The target is a bacterial type II toxin-antitoxin system toxin of the RelE/ParE family, or possibly one domain of it: MDFEIEKKELIELYTTGKSKRLPPGIAYKFVDRIERIKASKTIDDLRNPPSMNFEKMQGHDNTFSIRLNQQYRLIFIVEFADKEMKTGKVYVKEIWDHGKKY

The starting binder is a nanobody, numbered sequentially along its chain: QVQLVESGGGLVQAGGSLRLSCAASGSIFGNGLNGWYRQAPGKQRELVATITRSGYADYADSVKGRFTISRDNAKNTVYLQMNSLKPEDTAVYYCRHALRRDTKIYVYWGQGTQVTVSS

In silico complex, binder last:
């Protein structure tokens, strides 16, 4: 699926591996998850592997999360292109630590 | 134009070592996050290692302690030193480089180099 990364800090993390606020090792996990999103054909492809813990976020329209590690989750929105809500464009929003936004 | 050229693949016996190189052309090498991926037949491509411009490295659990990623900024080259190779390491290895240009993200892949580990 096509994607965009909205926050400049996350663009820097993806392209350089640097972050002022996130641990250095998070870049590896973030890159891995972005490449999985890029390689996916539908949103359901992100349910594998189950260890990513793909979830729809309650109370937010078309907002989803996947686990980066034991502490952090990647938050993204999908602009669906179809009525069955299977494919669309992914907007990478944030990395959260137990509700704390990054 | 940006090109990534891998070298150093080949056939090696289990327990042996290989050193992969990824030479980058053009001006993109400096700030980019470099990585190595591999794809075994019938499997999904998996991330093996990443290295930042400052030299911070990270690895897949399956290769920790055996593989070392490094970079030589003067030569615009990223290396993957693979020690204690196992048949399970048999794959095509791809180097990957990501960079930002203005507001756009560009990801570049090499053509891949075959690594075959015989028992």
């Amino acid at each position: 699926m096509d994607f965009e990364i909205e926050k400049k800090e996350l663009i820097e993390l993806y392209t350089t591996g640097k972050s002022k606020r996130l641990p250095p090792g998070i870049a590896y996990k973030f890159v891995d998850r972005i490449e999985r999103i890029k390689a996916s054909k539908t949103i359901d492809d992100l349910r594998n592997p189950p260890s990513m813990n793909f979830e729809k976020m309650q109370g937010h329209d078309n907002t989803f999360s996947i686990r980066l590690n034991q502490q952090y989750r990647l938050i993204f929105i999908v602009e669906f292109a179809d009525k069955e809500m299977k494919t669309g464009k992914v907007y990478v929003k944030e990395i959260w630590d137990h509700g704390k936004k990054y | 134009q940006v090109q990534l050229v891998e070298s150093g693949g080949g056939l090696v016996q289990a327990g042996g070592s290989l050193r992969l190189s990824c030479a980058a052309s053009g001006s993109i090498f400096g700030n980019g996050l470099n990585g190595w991926y591999r794809q075994a037949p019938g499997k999904q491509r998996e991330l093996v290692a990443t290295i930042t411009r400052s030299g911070y490295a990270d690895y897949a659990d399956s290769v920790k302690g055996r593989f070392t990623i490094s970079r030589d900024n003067a030569k615009n080259t990223v290396y993957l030193q693979m020690n204690s190779l196992k048949p399970e390491d048999t794959a095509v290895y791809y180097c990957r480089h990501a960079l930002r240009r203005d507001t756009k993200i560009y990801v570049y892949w090499g053509q891949g180099t075959q690594v075959t580990v015989s028992s």

Every structure and outcome here comes from computation, and no affinity has been measured.

Is R53Y + Y59F + A98S expected to enhance or reduce affinity? It is expected to enhance it greatly. The starting binder cannot be placed reliably on the target, but this variant can. In CDR3, S98 rests against the target's helical T15 and hydrogen-bonds to its backbone, using a hydroxyl that alanine lacks. In CDR2, F59 only grazes the target's Y28, and Y53 makes no lasting contact. The new hydrogen bond plausibly helps, though the three swaps share the credit. This variant becomes the parent, the design on which further swaps are made.

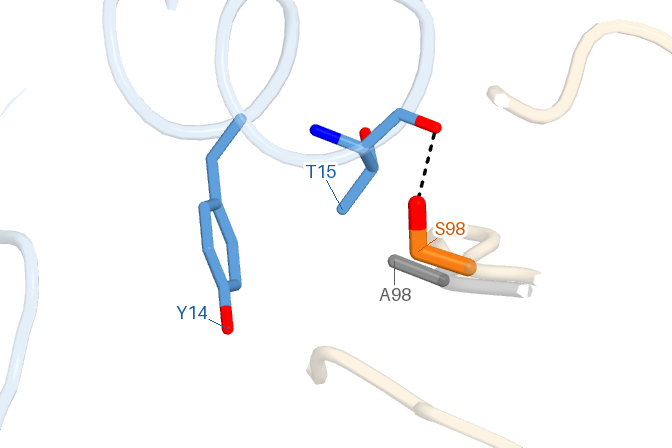
A98S beside the target's Y14 and T15, with the old side chain in gray, the new one in orange and target residues in blue. Here and below, any dashes link polar atoms that lie close in one sampled model; only those that persist from model to model count as bonds in the text.

Is T50S predicted to make the nanobody a weaker binder? Yes, much weaker. The parent's T50, in CDR2, lies against the target's helical Y28, whereas the serine variant has no reliable placement. Serine keeps threonine's hydroxyl but lacks its methyl group, which suggests that this small nonpolar surface matters next to the aromatic ring. The parent keeps T50.

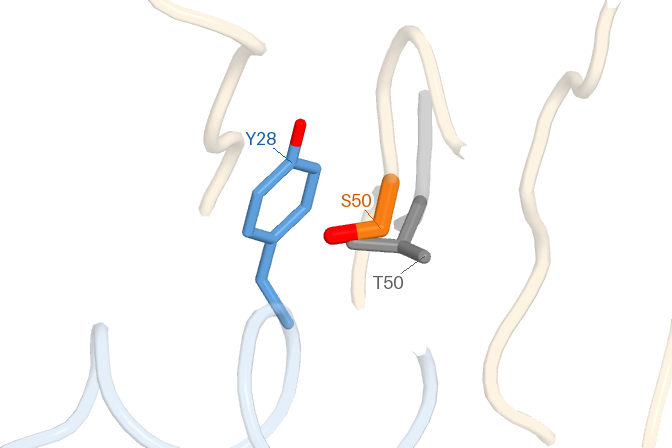
T50S beside the target's Y28.

After T52K + S98A + L99Q, does predicted binding go down? No, it stays about level. In CDR2, T52 only brushes the target's T16 and G17, while the longer K52 lies against G17 and hydrogen-bonds to the backbone of the loop residues G17 and P24. In CDR3, A98 still touches the target's T15 but loses serine's hydrogen bond, and Q99 grazes T15 as leucine does. Gains and losses may cancel, and none of these swaps is carried forward.

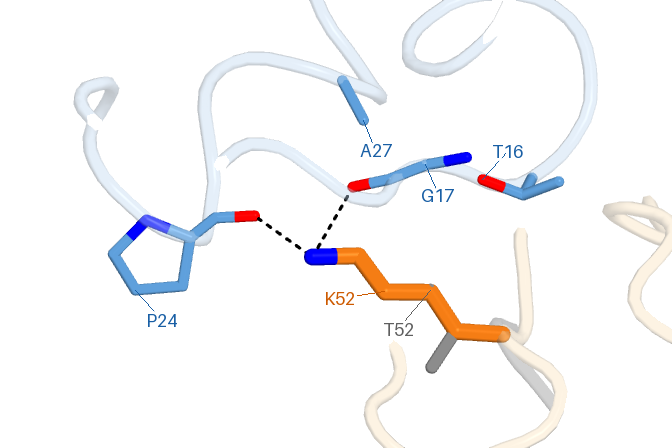
T52K among the target's T16, G17, P24 and A27.

Is I28D + T52K + R100L expected to bind less well than the parent? Yes, weaker binding is predicted, and the nanobody docks differently. The parent's R100, in CDR3, lies against the target's I11 and T15 and forms a salt bridge with E12. In the variant, L100 meets the target's Y91 instead, and K52 pairs with the target's D2. Position 28 in the binder's CDR1 makes no stable contact either way. Because the whole binder moves, no single lost contact can be blamed. The parent stays.

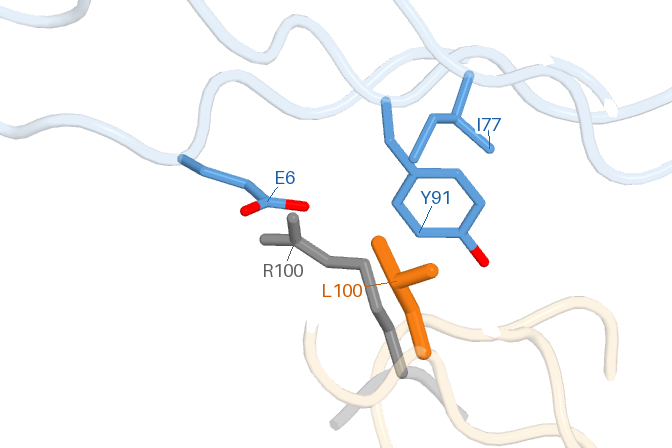
R100L near the target's E6, I77 and Y91, with the old binder laid onto the new pose.

Is L33I + S98T + R100K a stronger binder in the prediction? No, it is a weaker one. In CDR1, I33 preserves leucine's backbone hydrogen bond with the target's T15 and its contact with T16, and also leans on T15. However, T98 loses serine's hydrogen bond, and K100 touches the target's I11 and T15 without bridging to E12. The binder's R96 also ends up near the target's K38, a like charge. These conservative swaps may together upset the polar contacts, and they are set aside.

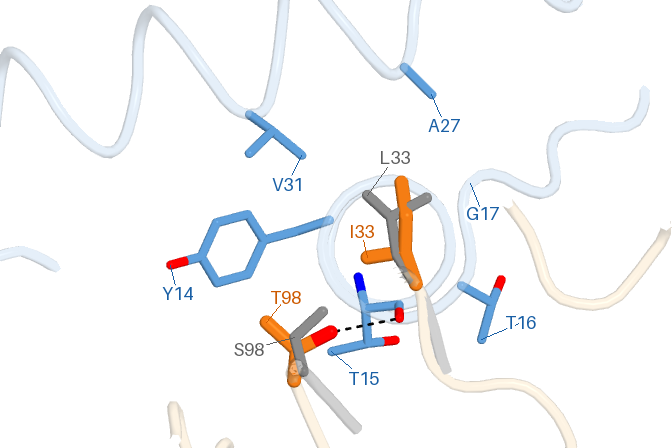
L33I and S98T near the target's Y14, T15, T16 and G17.

Is R96H + R100L + V107W expected to raise or lower affinity? It is expected to lower it sharply. All three positions are in CDR3. In the parent, R96 hydrogen-bonds to the target's Y14 and forms a salt bridge with E35, R100 pairs with E12, and V107 sits against Y14. The variant finds no dependable docking position. Histidine is shorter than arginine and mostly uncharged, and tryptophan may crowd the space that valine fills, but the effects cannot be separated. The parent is retained.

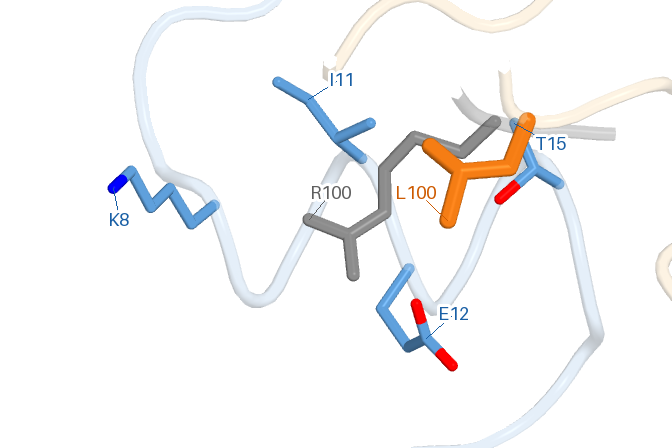
R100L near the target's K8, I11, E12 and T15, with the variant laid onto the earlier design's pose.

Does T52I + R96A + L99G make the nanobody a weaker binder in the model? Yes, far weaker, and its placement becomes uncertain. The parent's T52 and L99 only skim the target, so the most evident loss is R96, since alanine cannot reproduce its bonds to the target's Y14 and E35. Glycine at 99 could also loosen CDR3. The variant is dropped.

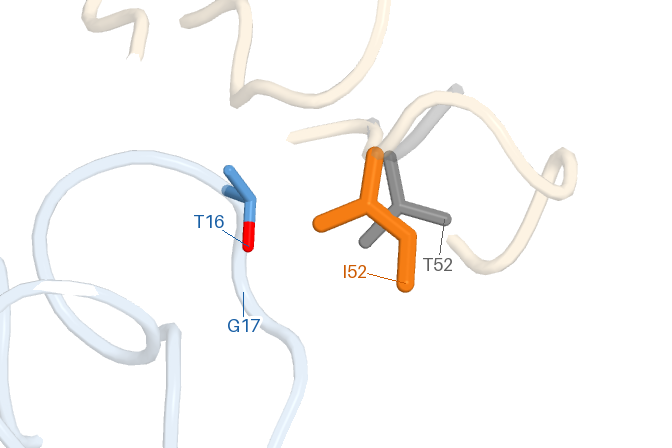
T52I beside the target's T16 and G17, with the variant laid onto the earlier design's pose.

With G32S + F59M + S98I, does predicted binding fall? Yes, steeply, and no convincing complex emerges. In the parent, G32 of CDR1 grazes the target's T15 and T16, F59 grazes Y28, and S98 hydrogen-bonds to the T15 backbone. Isoleucine brings branched bulk and no hydroxyl to that close approach, while replacing glycine may restrict the shape of CDR1. Either could contribute, and the parent is unchanged.

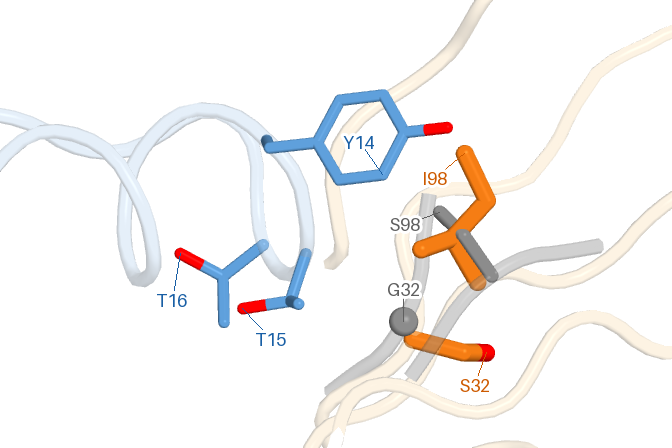
S98I and G32S near the target's Y14, T15 and T16.

Is poorer binding expected from L99Q? No, better binding is predicted. Leucine and glutamine at this CDR3 position both make only glancing contact with the target's T15, so the contacts do not explain the gain. A polar side chain may simply be more comfortable at the edge of the interface. The Q99 variant becomes the parent.

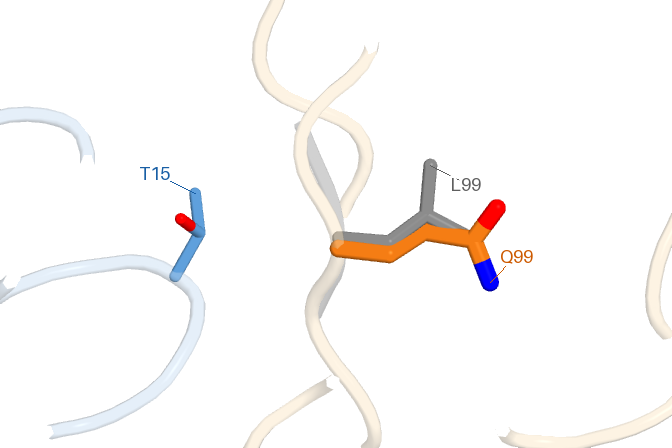
L99Q beside the target's T15.

Is N31Q + L33V + Y56N + R100S modelled as a stronger binder? No, as a much weaker one, with no settled position on the target. The parent's N31, in CDR1, only skims the target's T16. The other swaps shorten side chains with firmer contacts: L33 against the target's T16, Y56 of CDR2 against P24 and G25, and R100 against I11 and T15, with its bridge to E12. Losing so much surface at once is a likely cause. None is adopted.

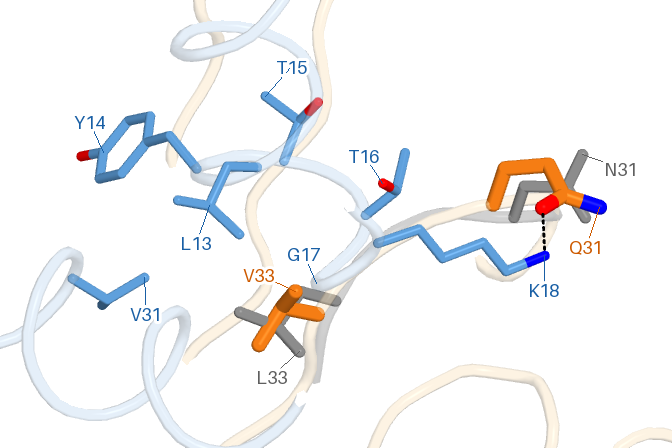
L33V and N31Q near the target's Y14, T15, T16, G17 and K18.

Is T52I + R96Y + R100S expected to strengthen or weaken binding? It is expected to weaken it greatly. I52 fits more closely against the target's T16 and G17 than threonine does. Y96 still touches and hydrogen-bonds to the target's E35, but loses the salt bridge and the bond to Y14. S100 keeps contact with the target's T15 while giving up I11 and E12. The added nonpolar contact apparently cannot offset the combined losses, and the parent stands.

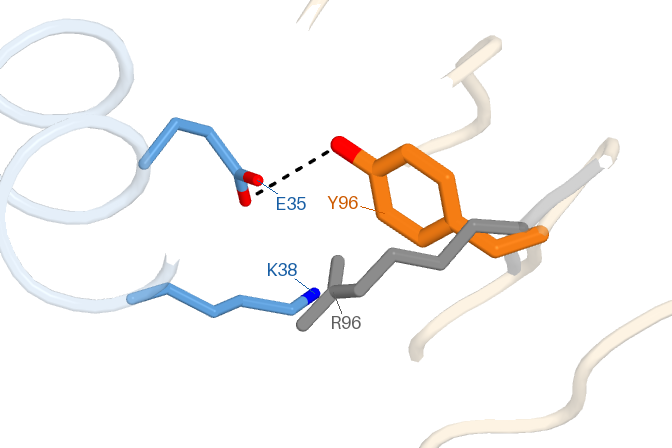
R96Y beside the target's E35 and K38, with the old binder laid onto the new pose.

Is L33S + D58A + F59Y + I105V predicted to make this a weaker binder? Yes, by a wide margin, and the model cannot place it with confidence. In the parent, L33 meets the target's T16, D58 of CDR2 lies against Y28, and I105 of CDR3 spans I11, Y14 and T15. All three become smaller, which probably loosens the fit in several places. F59Y restores the starting residue at a marginal contact with the target's Y28. The swaps are discarded.

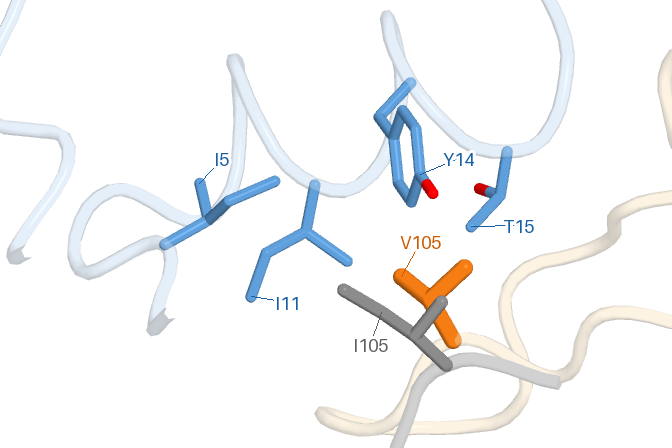
I105V among the target's I5, I11, Y14 and T15, with the variant laid onto the earlier design's pose.

After V107A, does computed binding go down? Yes, a long way. The parent's V107, in CDR3, presses against the target's Y14, and with alanine there the binder has no reliable docking position. This lone swap removes just two methyl groups, so valine's nonpolar fit against the tyrosine appears to be important. V107 stays.

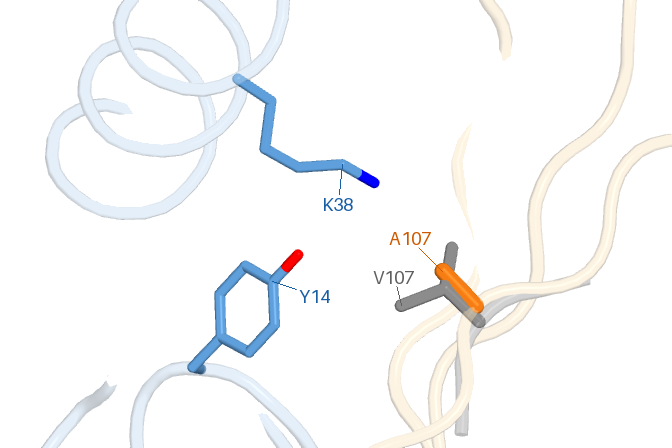
V107A near the target's Y14 and K38.

Is N31Q + Y56L + R100V expected to bind less well than the parent? Yes, far weaker binding is predicted. Q31 skims the target's T16 as asparagine does. L56 only brushes the target's P24, where tyrosine's flat ring covers both P24 and G25. V100 touches the target's T15 but no longer I11 or E12. Elsewhere, the binder's L33 gains contact with G17, while S98 stops resting against T15. The smaller side chains seem to leave too much uncovered, and the parent is kept.

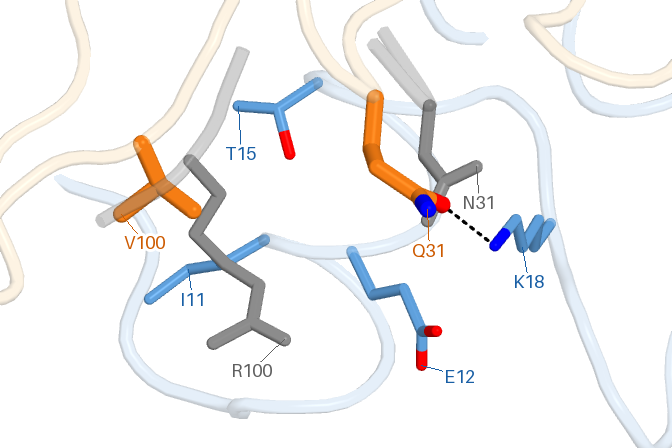
R100V and N31Q near the target's I11, E12, T15 and K18.

Is the T52K variant predicted to be a stronger binder? No, a weaker one. The parent's T52 lightly touches the target's T16 and G17, but K52 forms a salt bridge with the target's D2 in a different docking arrangement. That resembles I28D + T52K + R100L, and contrasts with the loop contacts seen in T52K + S98A + L99Q. Where this lysine lands seems to depend on the rest of the binder. The lone swap is not kept.

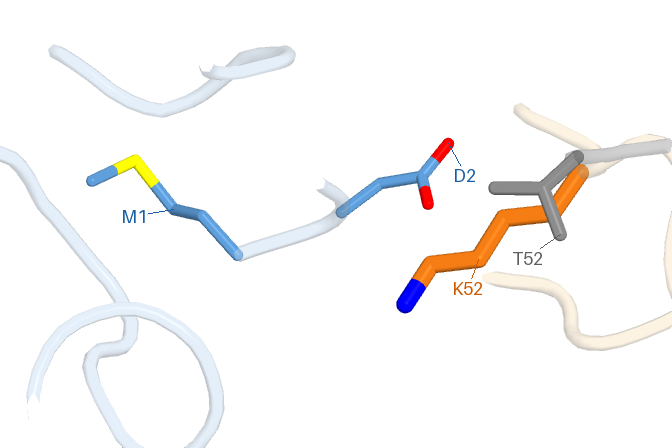
T52K near the target's M1 and D2, with the old binder laid onto the new pose.

Is S98R + Q99E + T103V expected to enhance or reduce affinity? It is expected to reduce it severely, and no trustworthy complex forms. Arginine is probably too large for the spot where S98 meets the target's T15 backbone. Also in CDR3, Q99 only grazes the target's T15, and T103 its K8 and I11, though the added charge at 99 and the lost hydroxyl at 103 could still matter. The parent remains.

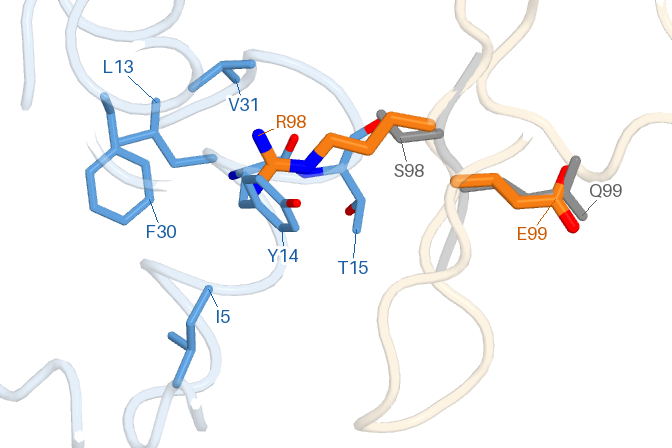
S98R and Q99E near the target's L13, Y14, T15, F30 and V31, with the variant laid onto the earlier design's pose.

Does N31R + T50R + I105T make the nanobody a weaker binder in the prediction? Yes, far weaker, with its position left unresolved. A long, charged arginine replaces the compact T50 against the target's Y28, and another replaces N31 at the fringe near T16. Threonine puts a hydroxyl where I105 offers hydrocarbon to the target's I11, Y14 and T15. Crowding and lost nonpolar contact are both plausible causes. Nothing is carried forward.

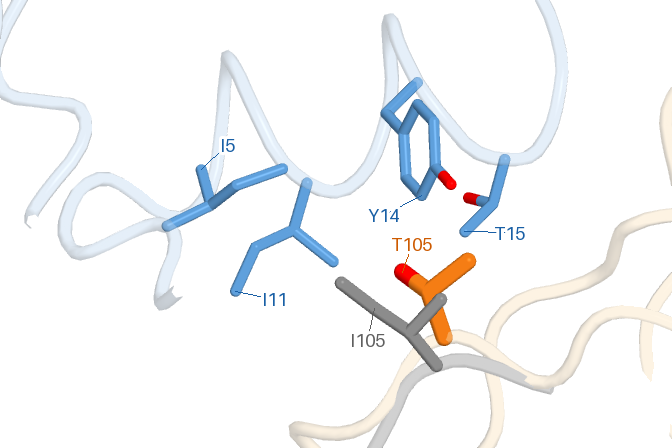
I105T among the target's I5, I11, Y14 and T15, with the variant laid onto the earlier design's pose.

With I28D + T52K + S54D + R100L, does predicted binding drop? No, it rises instead. Where T52 only skims the target, K52 lies against G17 and hydrogen-bonds to the backbone of G17 and P24, a natural role for lysine's amino group. L100 preserves arginine's contacts with the target's I11 and T15, so the E12 salt bridge is dispensable here. The binder's D28 and D54, like the residues they replace, make no lasting contact. This variant differs from I28D + T52K + R100L, which is predicted to be weaker, only by D54 and the inherited Q99. These may help hold the docking arrangement, though their contacts do not show how. All four swaps are kept.

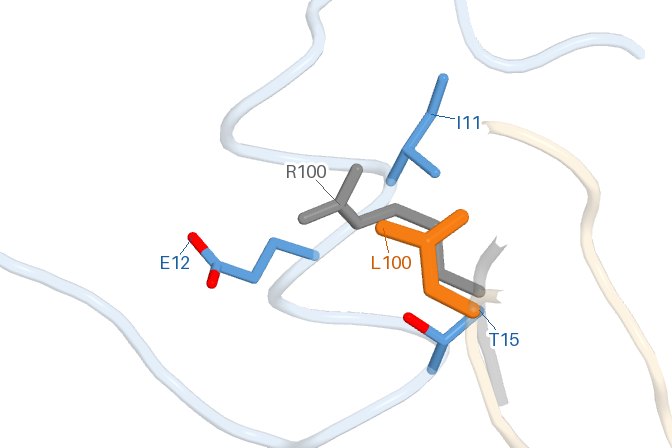
R100L beside the target's I11, E12 and T15.

The best design overall carries I28D + T52K + R53Y + S54D + Y59F + A98S + L99Q + R100L, and is predicted to bind far better than the start, with a confidently modelled interface: QVQLVESGGGLVQAGGSLRLSCAASGSDFGNGLNGWYRQAPGKQRELVATIKYDGYADFADSVKGRFTISRDNAKNTVYLQMNSLKPEDTAVYYCRHSQLRDTKIYVYWGQGTQVTVSS

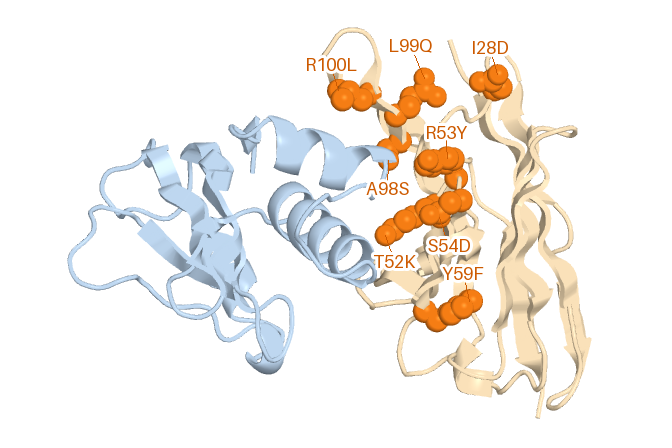
The whole final complex, with the target in pale blue, the binder in pale orange and side chains that differ from the start as orange spheres.

The predictions favor a binder that covers the target's helical I11, Y14 and T15 with well-fitted nonpolar side chains: I105, V107 and, in the final combination, L100. They favor a small hydrogen-bond donor at 98 for the target's T15 backbone, L33 beside T15 and T16, and arginine at 96 to reach both Y14 and E35. Glutamine is preferred to leucine at the binder's peripheral position 99.

Around the target's Y28, the favored binder has T50 and D58, with backbone hydrogen bonds from the framework residues L47 and A60. Its aromatic Y56 covers the target's P24 and G25. K52 can engage the backbone of the target's G17 and P24, but only with suitable accompanying swaps.

The clearest things to avoid are trimming the binder's T50 or V107 and adding K52 alone. On the less direct evidence of combined swaps, the predictions also disfavor replacing R96, putting bulk at 98, and shrinking the side chains at 33, 56 or 105.